Scientist: This site mixes greasy methionines and leucines with acidic side chains across helices, strands and loops. How does a binder cover the hydrophobic parts while satisfying the polar groups beside them? The target is a sulfurtransferase TusA family protein from Nitrospirota: MGNDMKVDKTLDIKGLSAQRLKEVTQEILNMMAKGQILRVIADNAETDMAISMVCEHLGCRLLSMEQDGGVVCLTIMK

The starting binder is a nanobody: EVQLVESGGGLVQAGGSLRLSCAASGFTVSSNNMYWYRQAPGKEREWVAAIRSNGNINYADSVKGRFTISRDNSKNTVYLQMNSLKPEDTAVYYCNVLERRGFGPYGTYWGQGTQVTVSS

This is the structural model for those sequences.
Amino acid sequence: MGNDMKVDKTLDIKGLSAQRLKEVTQEILNMMAKGQILRVIADNAETDMAISMVCEHLGCRLLSMEQDGGVVCLTIMK
Amino acid sequence: EVQLVESGGGLVQAGGSLRLSCAASGFTVSSNNMYWYRQAPGKEREWVAAIRSNGNINYADSVKGRFTISRDNSKNTVYLQMNSLKPEDTAVYYCNVLERRGFGPYGTYWGQGTQVTVSS
């Protein structure tokens, strides 16, 4: 966990399907300014694939990915 | 430098089998999340299978029971065994890694792809 990293938005999307978590994450990132940091909290088994695809599509950078039980916490820079 | 080279594609009749290989260099396949994707003409690239650094394996519903992802750490290679092939499996198949160096950001790397054509 990046303790000195400022998070501009947090998106808790536990319980969503892989398709839906992609859609919501992309929508939020599209509204964010370049360089802003989004933290995503999800629990879908396909979260890594879904988020990596969104990041590649939008040109965002995946900064960290941490798993704790069934929960995945990711940090993305717009 | 990260490189992924797919091989093993070709033309096969429906019901047949193929094994794809993804030879990796510049990183260790067992320490990273490895994926297979495919892209049919006129369609978006879709995920097929994953083998993760922690050993977790997942498949898209459309290929479950027919495809098997595996890796050979001594060859630094990931495989996709494709059985009971259908014309709907026709696509370019891509190997993909979500790779992290130290504490830096993740990098996403793709091979050039290998064509699989399934005739009816």

Colleague: Every structure and binding effect we discuss is computed, not measured. Numbering runs sequentially along each chain, with no antibody scheme. Each candidate makes swaps in the running best and is compared with it.

Scientist: Is the nanobody a worse binder after N54D in CDR2 and R100Y in CDR3?

Colleague: Yes, it is predicted to bind far worse. Originally, binder N54 grazes target Q67, and binder R100 hydrogen bonds to the backbone of target L63. The candidate has no reliable pose, and neither swap can be blamed individually.

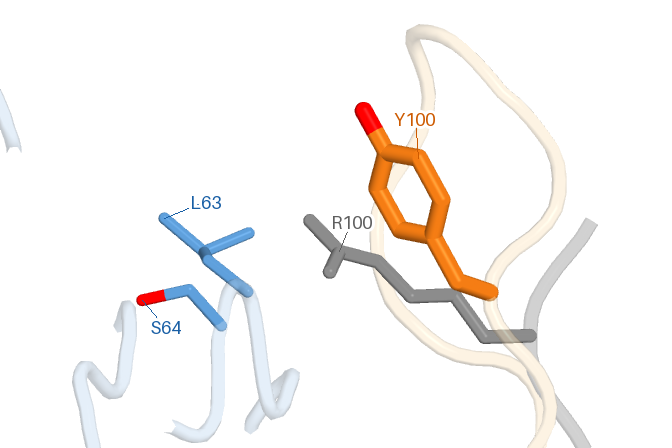
R100Y near target L63 and S64, with the old side chain gray, the new one orange and target residues blue. Only one of the repeated predictions is pictured each time, with dashes for its possible hydrogen bonds; the text counts only contacts that most of the models share.

Scientist: Assess whether R100E is likely to gain or lose affinity.

Colleague: It is predicted to lose a great deal, again with no dependable pose. Glutamate cannot donate arginine's hydrogen bond to the target L63 backbone, and its negative charge may suit this acidic site poorly.

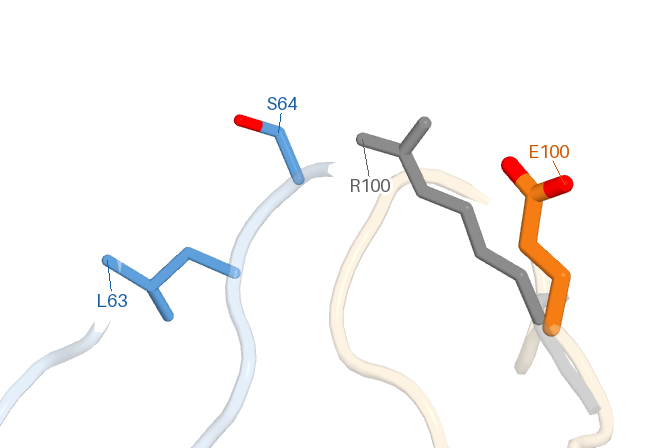
R100E beside target L63 and S64.

Scientist: Does Y35H in CDR1 make the binder stick better?

Colleague: Yes, predicted binding improves, making this the running best. Histidine keeps tyrosine's hydrogen bond to target D48 and its contact with M49, but stops packing against D48. The pose shifts: binder N33 and Y37 gain hydrogen bonds to target Q67 and E46, respectively, while binder R52 loses its salt bridge to D48. The smaller ring may let the surfaces settle together more comfortably.

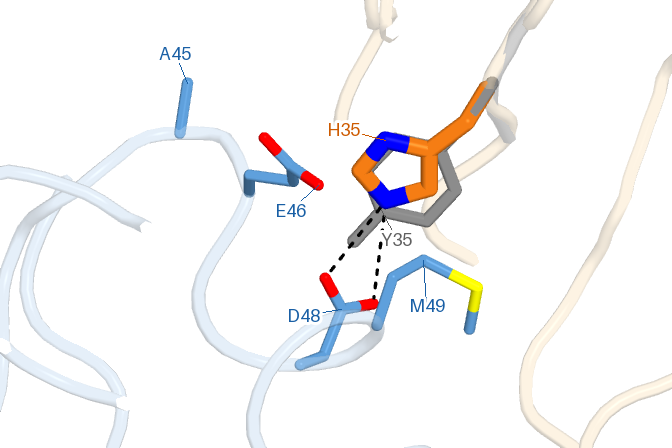
Y35H with target A45, E46, D48 and M49, the old binder laid onto the new pose.

Scientist: Is binding worse after S53Y in CDR2?

Colleague: Yes, much worse in the prediction. Serine hydrogen bonds to target Q67, whereas tyrosine only brushes it. Binder R52 regains its salt bridge, but framework Y37 loses its hold on target E46 and M53. The bulky ring seems to disturb the fit well beyond its own loop.

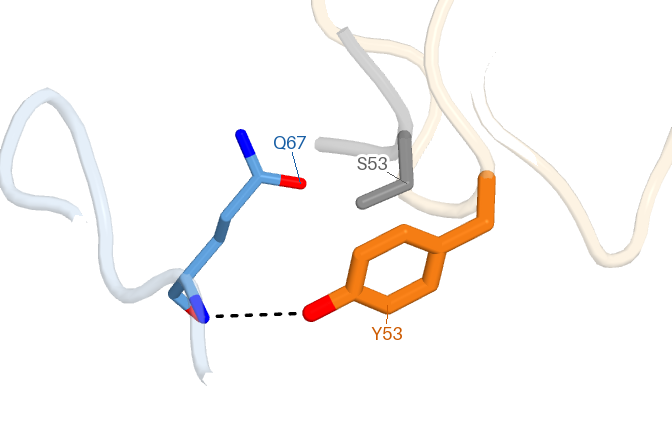
S53Y beside target Q67.

Scientist: Would L98K in CDR3 gain or lose affinity?

Colleague: A large loss is expected. Leucine nestles against target D48, M49, L62 and M65, and with lysine no trustworthy pose emerges. Burying a charge in this mostly hydrophobic patch is probably too costly, even with an aspartate nearby.

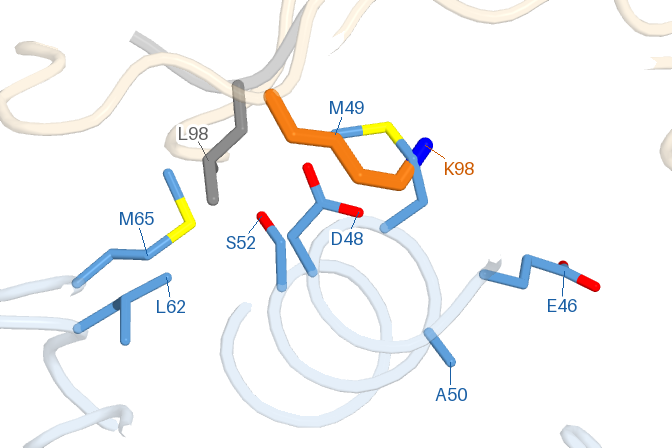
L98K laid onto the earlier design's pose, near target D48, M49, L62 and M65.

Scientist: Do R52H and N58Y together, both in CDR2, improve binding?

Colleague: Yes, the model favors them, and both join the running best. Histidine keeps arginine's hydrogen bond to the backbone of target A45, gives up the one to Q67, and adds packing on A45. Tyrosine rests against A45, as asparagine did. Two rings may cover that small residue better, though their contributions can't be separated.

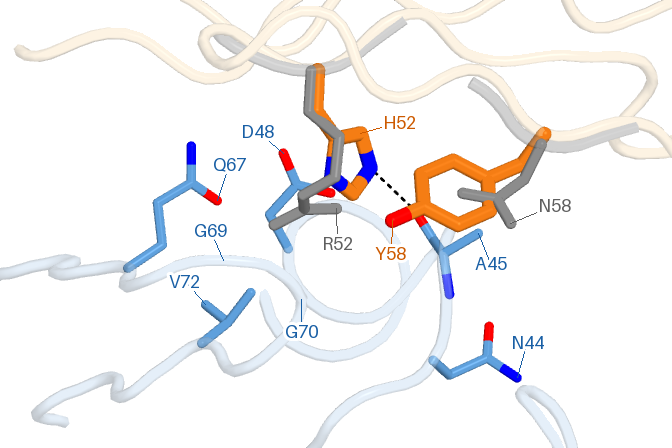
R52H and N58Y near target A45, D48 and Q67.

Scientist: Is it a worse binder after Y106V in CDR3?

Colleague: Yes, predicted binding falls sharply. Both residues form a main-chain hydrogen bond with target L62, but tyrosine lies across L62, L63 and S64, while valine misses L63. The backbone link apparently needs support from a broad side chain covering this strand.

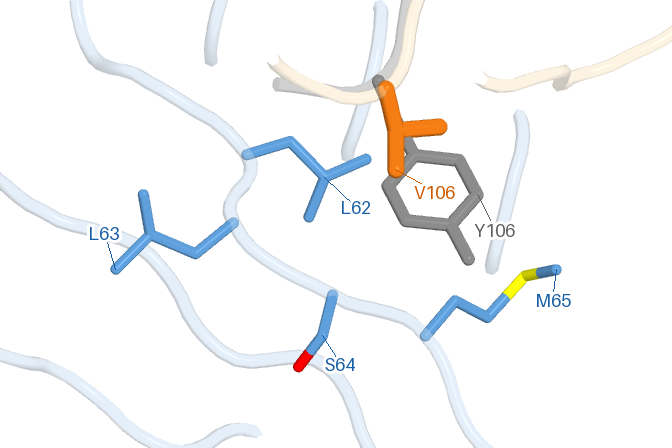
Y106V along target L62, L63, S64 and M65.

Scientist: How is affinity likely to change with R100A?

Colleague: It is predicted to drop steeply. Arginine's hydrogen bond to the target L63 backbone disappears, and alanine makes no lasting contact. Since alanine adds no negative charge, the result suggests that arginine itself contributes something useful.

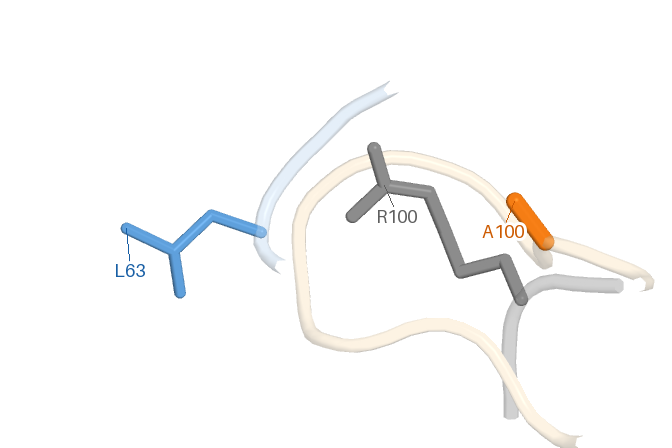
R100A beside target L63.

Scientist: Does R100K with Y106V make it stick better?

Colleague: No, computed binding is far weaker. Lysine keeps the positive charge but only skims target L63, without arginine's hydrogen bond, and valine again leaves L63 uncovered. Y106V alone already brings a large predicted loss, so lysine's share is uncertain.

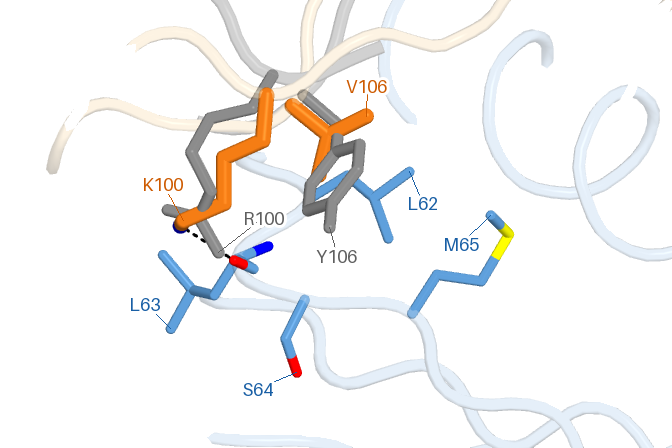
Y106V and R100K along target L62 to M65.

Scientist: Is binding worse after S53Y, now that the binder carries H52 and Y58?

Colleague: No, this time it is predicted to bind better, and it becomes the running best. Serine's hydrogen bond to target Q67 gives way to ring packing on Q67 and a hydrogen bond to the backbone of G69, which binder N54 relinquishes. The two earlier CDR2 swaps presumably let the ring find this position. The same swap can have opposite effects with different neighbors.

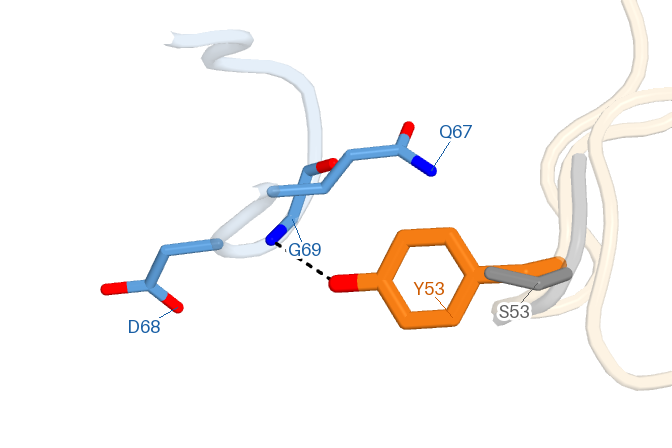
S53Y beside target Q67, D68 and G69.

Scientist: Assess the reversion H35Y: gain or loss?

Colleague: A heavy predicted loss. Histidine hydrogen bonds to target D48 and packs on M49, while restoring tyrosine leaves the pose uncertain. The interface may now depend on the compact ring, although the starting design accommodated the longer one.

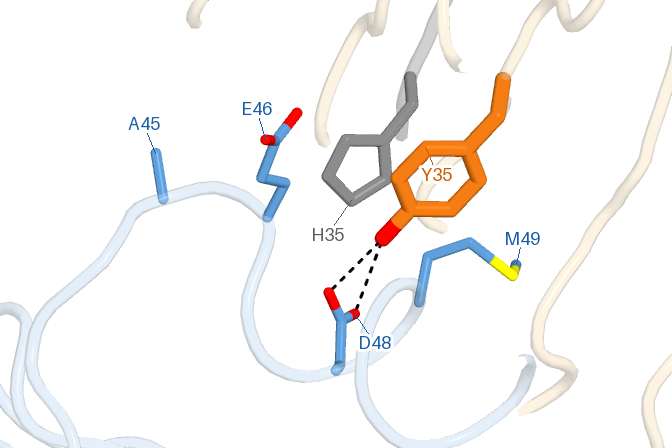
H35Y near target A45, E46, D48 and M49.

Scientist: Do G107E and T108I in CDR3 make it stick better?

Colleague: Yes, binding is predicted to improve, and both are carried forward. Glycine hardly reaches target S52, and glutamate has no persistent contact. Threonine touches target M49 and hydrogen bonds to S52 and E56, whereas isoleucine packs along M49, S52 and M53. Binder Y106 also picks up target M65. Hydrophobic cover for the helix's methionines is a plausible cause, but the swaps arrive together.

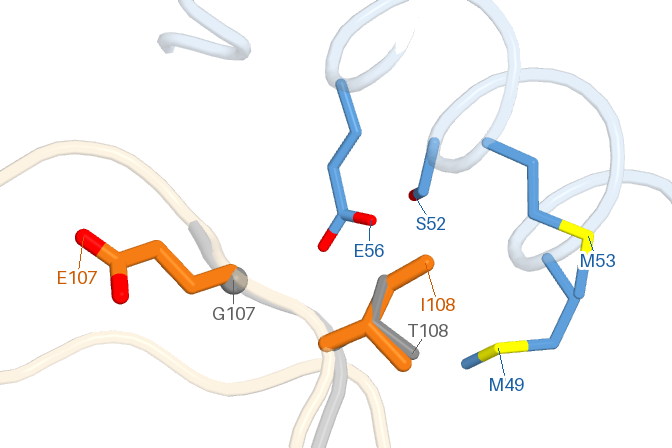
T108I and G107E near target M49, S52, M53 and E56.

Scientist: Is it a worse binder after N54R?

Colleague: Yes, by the prediction. Asparagine only grazes target G69, and arginine brushes D68 and G69 without forming a salt bridge. Meanwhile binder Y53 moves its hydrogen bond from the backbone of G69 to that of Q67. Position 54 may matter through how it sets its neighbor.

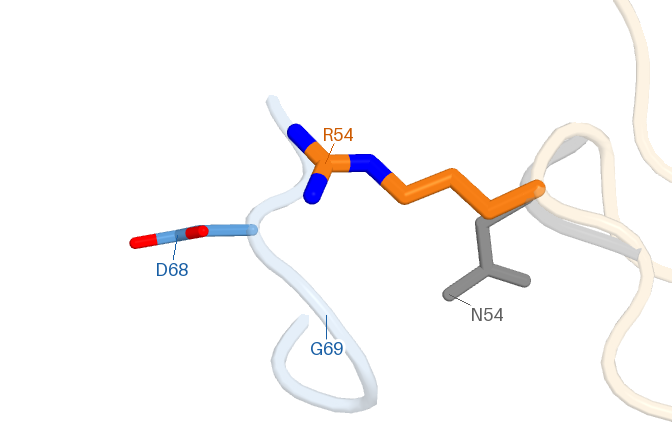
N54R near target D68 and G69.

Scientist: Is I108N likely to gain or lose affinity?

Colleague: Likely to lose, according to the model. Asparagine hydrogen bonds to target S52 and E56, as threonine did, and still touches M49, but gives up isoleucine's packing on S52 and M53. Hydrogen bonds that compete with water seem to be worth less here than nonpolar cover.

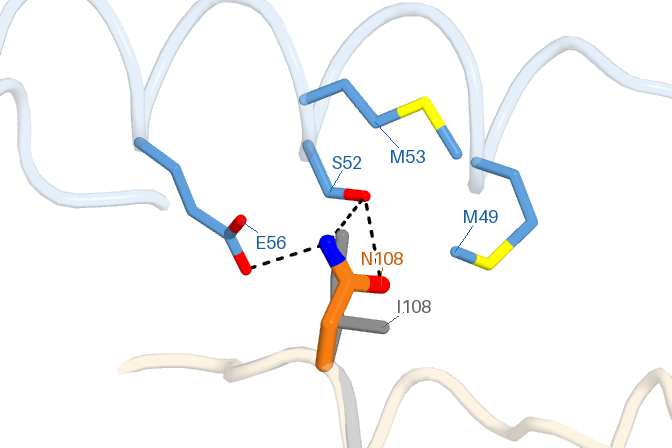
I108N against target M49, S52, M53 and E56.

Scientist: Does Y106H improve binding?

Colleague: No, predicted binding weakens. The main-chain bond to target L62 survives, along with packing on L62 and S64, but tyrosine's contacts with L63 and M65 go. Like valine, the smaller and more polar ring appears to cover too little of the strand.

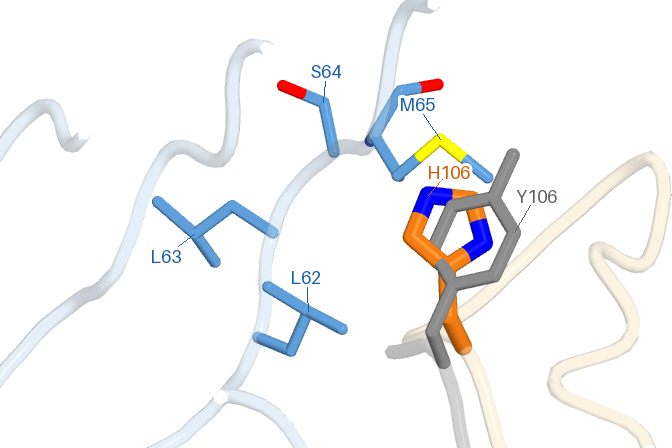
Y106H along target L62, L63, S64 and M65.

Scientist: Is binding worse after N54T?

Colleague: Yes, it is expected to be worse. Threonine, like asparagine, scarcely meets target G69, so its direct contacts explain little. As with arginine, though, binder Y53 switches its hydrogen bond from target G69 to Q67, again suggesting an indirect effect. Binder Y106 also loses target M65.

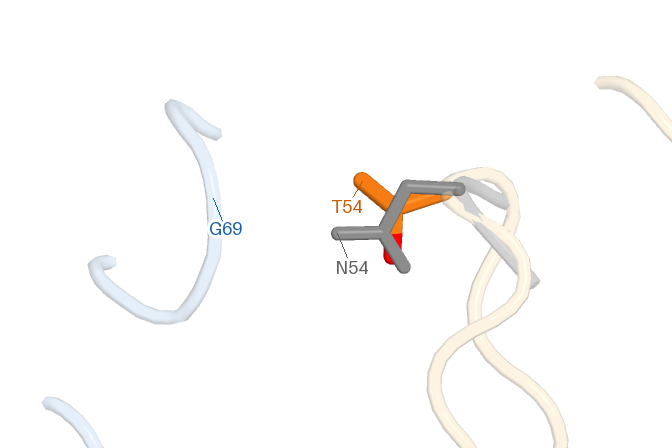
N54T beside target G69.

Scientist: Would F103N with Y106F, both in CDR3, gain or lose affinity?

Colleague: Likely neither; predicted affinity holds, and the running best stays unchanged. Neither residue at 103 contacts the target steadily. Phenylalanine at 106 loses target M65 but keeps the main-chain bond and the packing on L62, L63 and S64. Binder R100 also recovers its hydrogen bond to L63, which the running best lacks. The ring probably matters more than the hydroxyl, though the paired swap leaves some doubt.

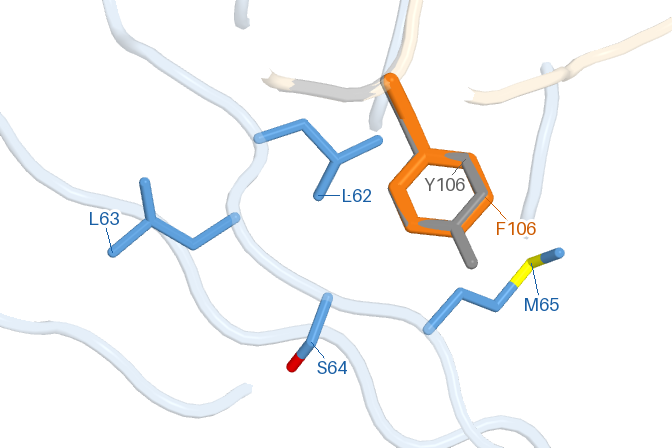
Y106F along target L62, L63, S64 and M65.

Scientist: Does N96Y, at the base of CDR3, make it stick better?

Colleague: No, it is modelled as binding worse. Asparagine packs on target M49, and tyrosine reaches M53 as well. However, binder I108 loses M49 and framework W110 loses M53, so the ring seems to crowd out residues already covering those methionines.

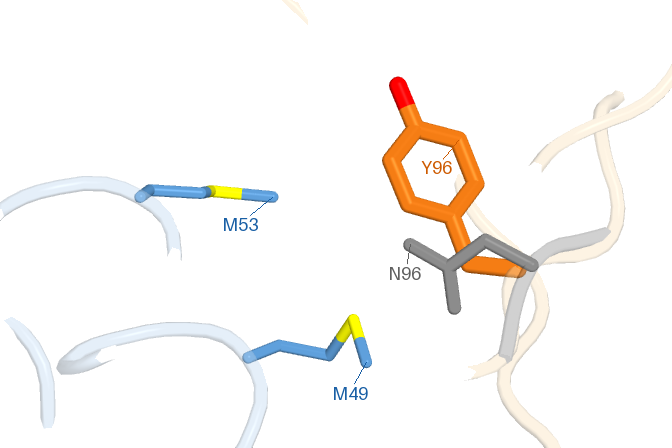
N96Y against target M49 and M53.

Scientist: Which design comes out best overall?

Colleague: The one carrying Y35H, R52H, S53Y, N58Y, G107E and T108I. It is predicted to bind far better than the start, with a confidently modelled interface: EVQLVESGGGLVQAGGSLRLSCAASGFTVSSNNMHWYRQAPGKEREWVAAIHYNGNIYYADSVKGRFTISRDNSKNTVYLQMNSLKPEDTAVYYCNVLERRGFGPYEIYWGQGTQVTVSS

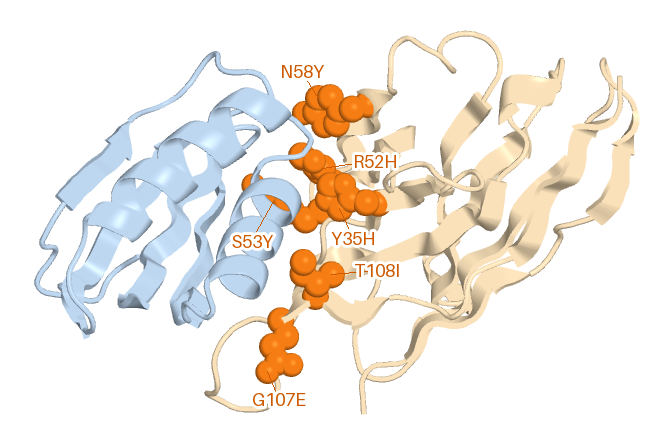
The whole final complex, with the target pale blue, the binder pale orange and side chains that differ from the start as orange spheres.

Scientist: So what does this target want from a binder?

Colleague: The predictions favor hydrophobic cover with well-placed polar contacts around it. Binder L98 sits against target L62 and M65, while I108, Y37 and W110 share the helix bearing M49 and M53. Position 106 needs a six-membered aromatic ring across the target strand, alongside its main-chain bond to L62.

Among the polar contacts, binder N33 and a compact H35 hydrogen bond to target D48, and Y37 to E46. Binder H52 and Y58 cover target A45, and with that pair present, Y53 can reach Q67 and G69. The predictions also favor keeping N54, despite its slight contact, and R100, although its bond to target L63 is absent from the final model.

They disfavor a buried charge at 98, a bulky ring at 96, tyrosine at 35, smaller side chains at 106, and trading nonpolar packing for hydrogen bonds at 108.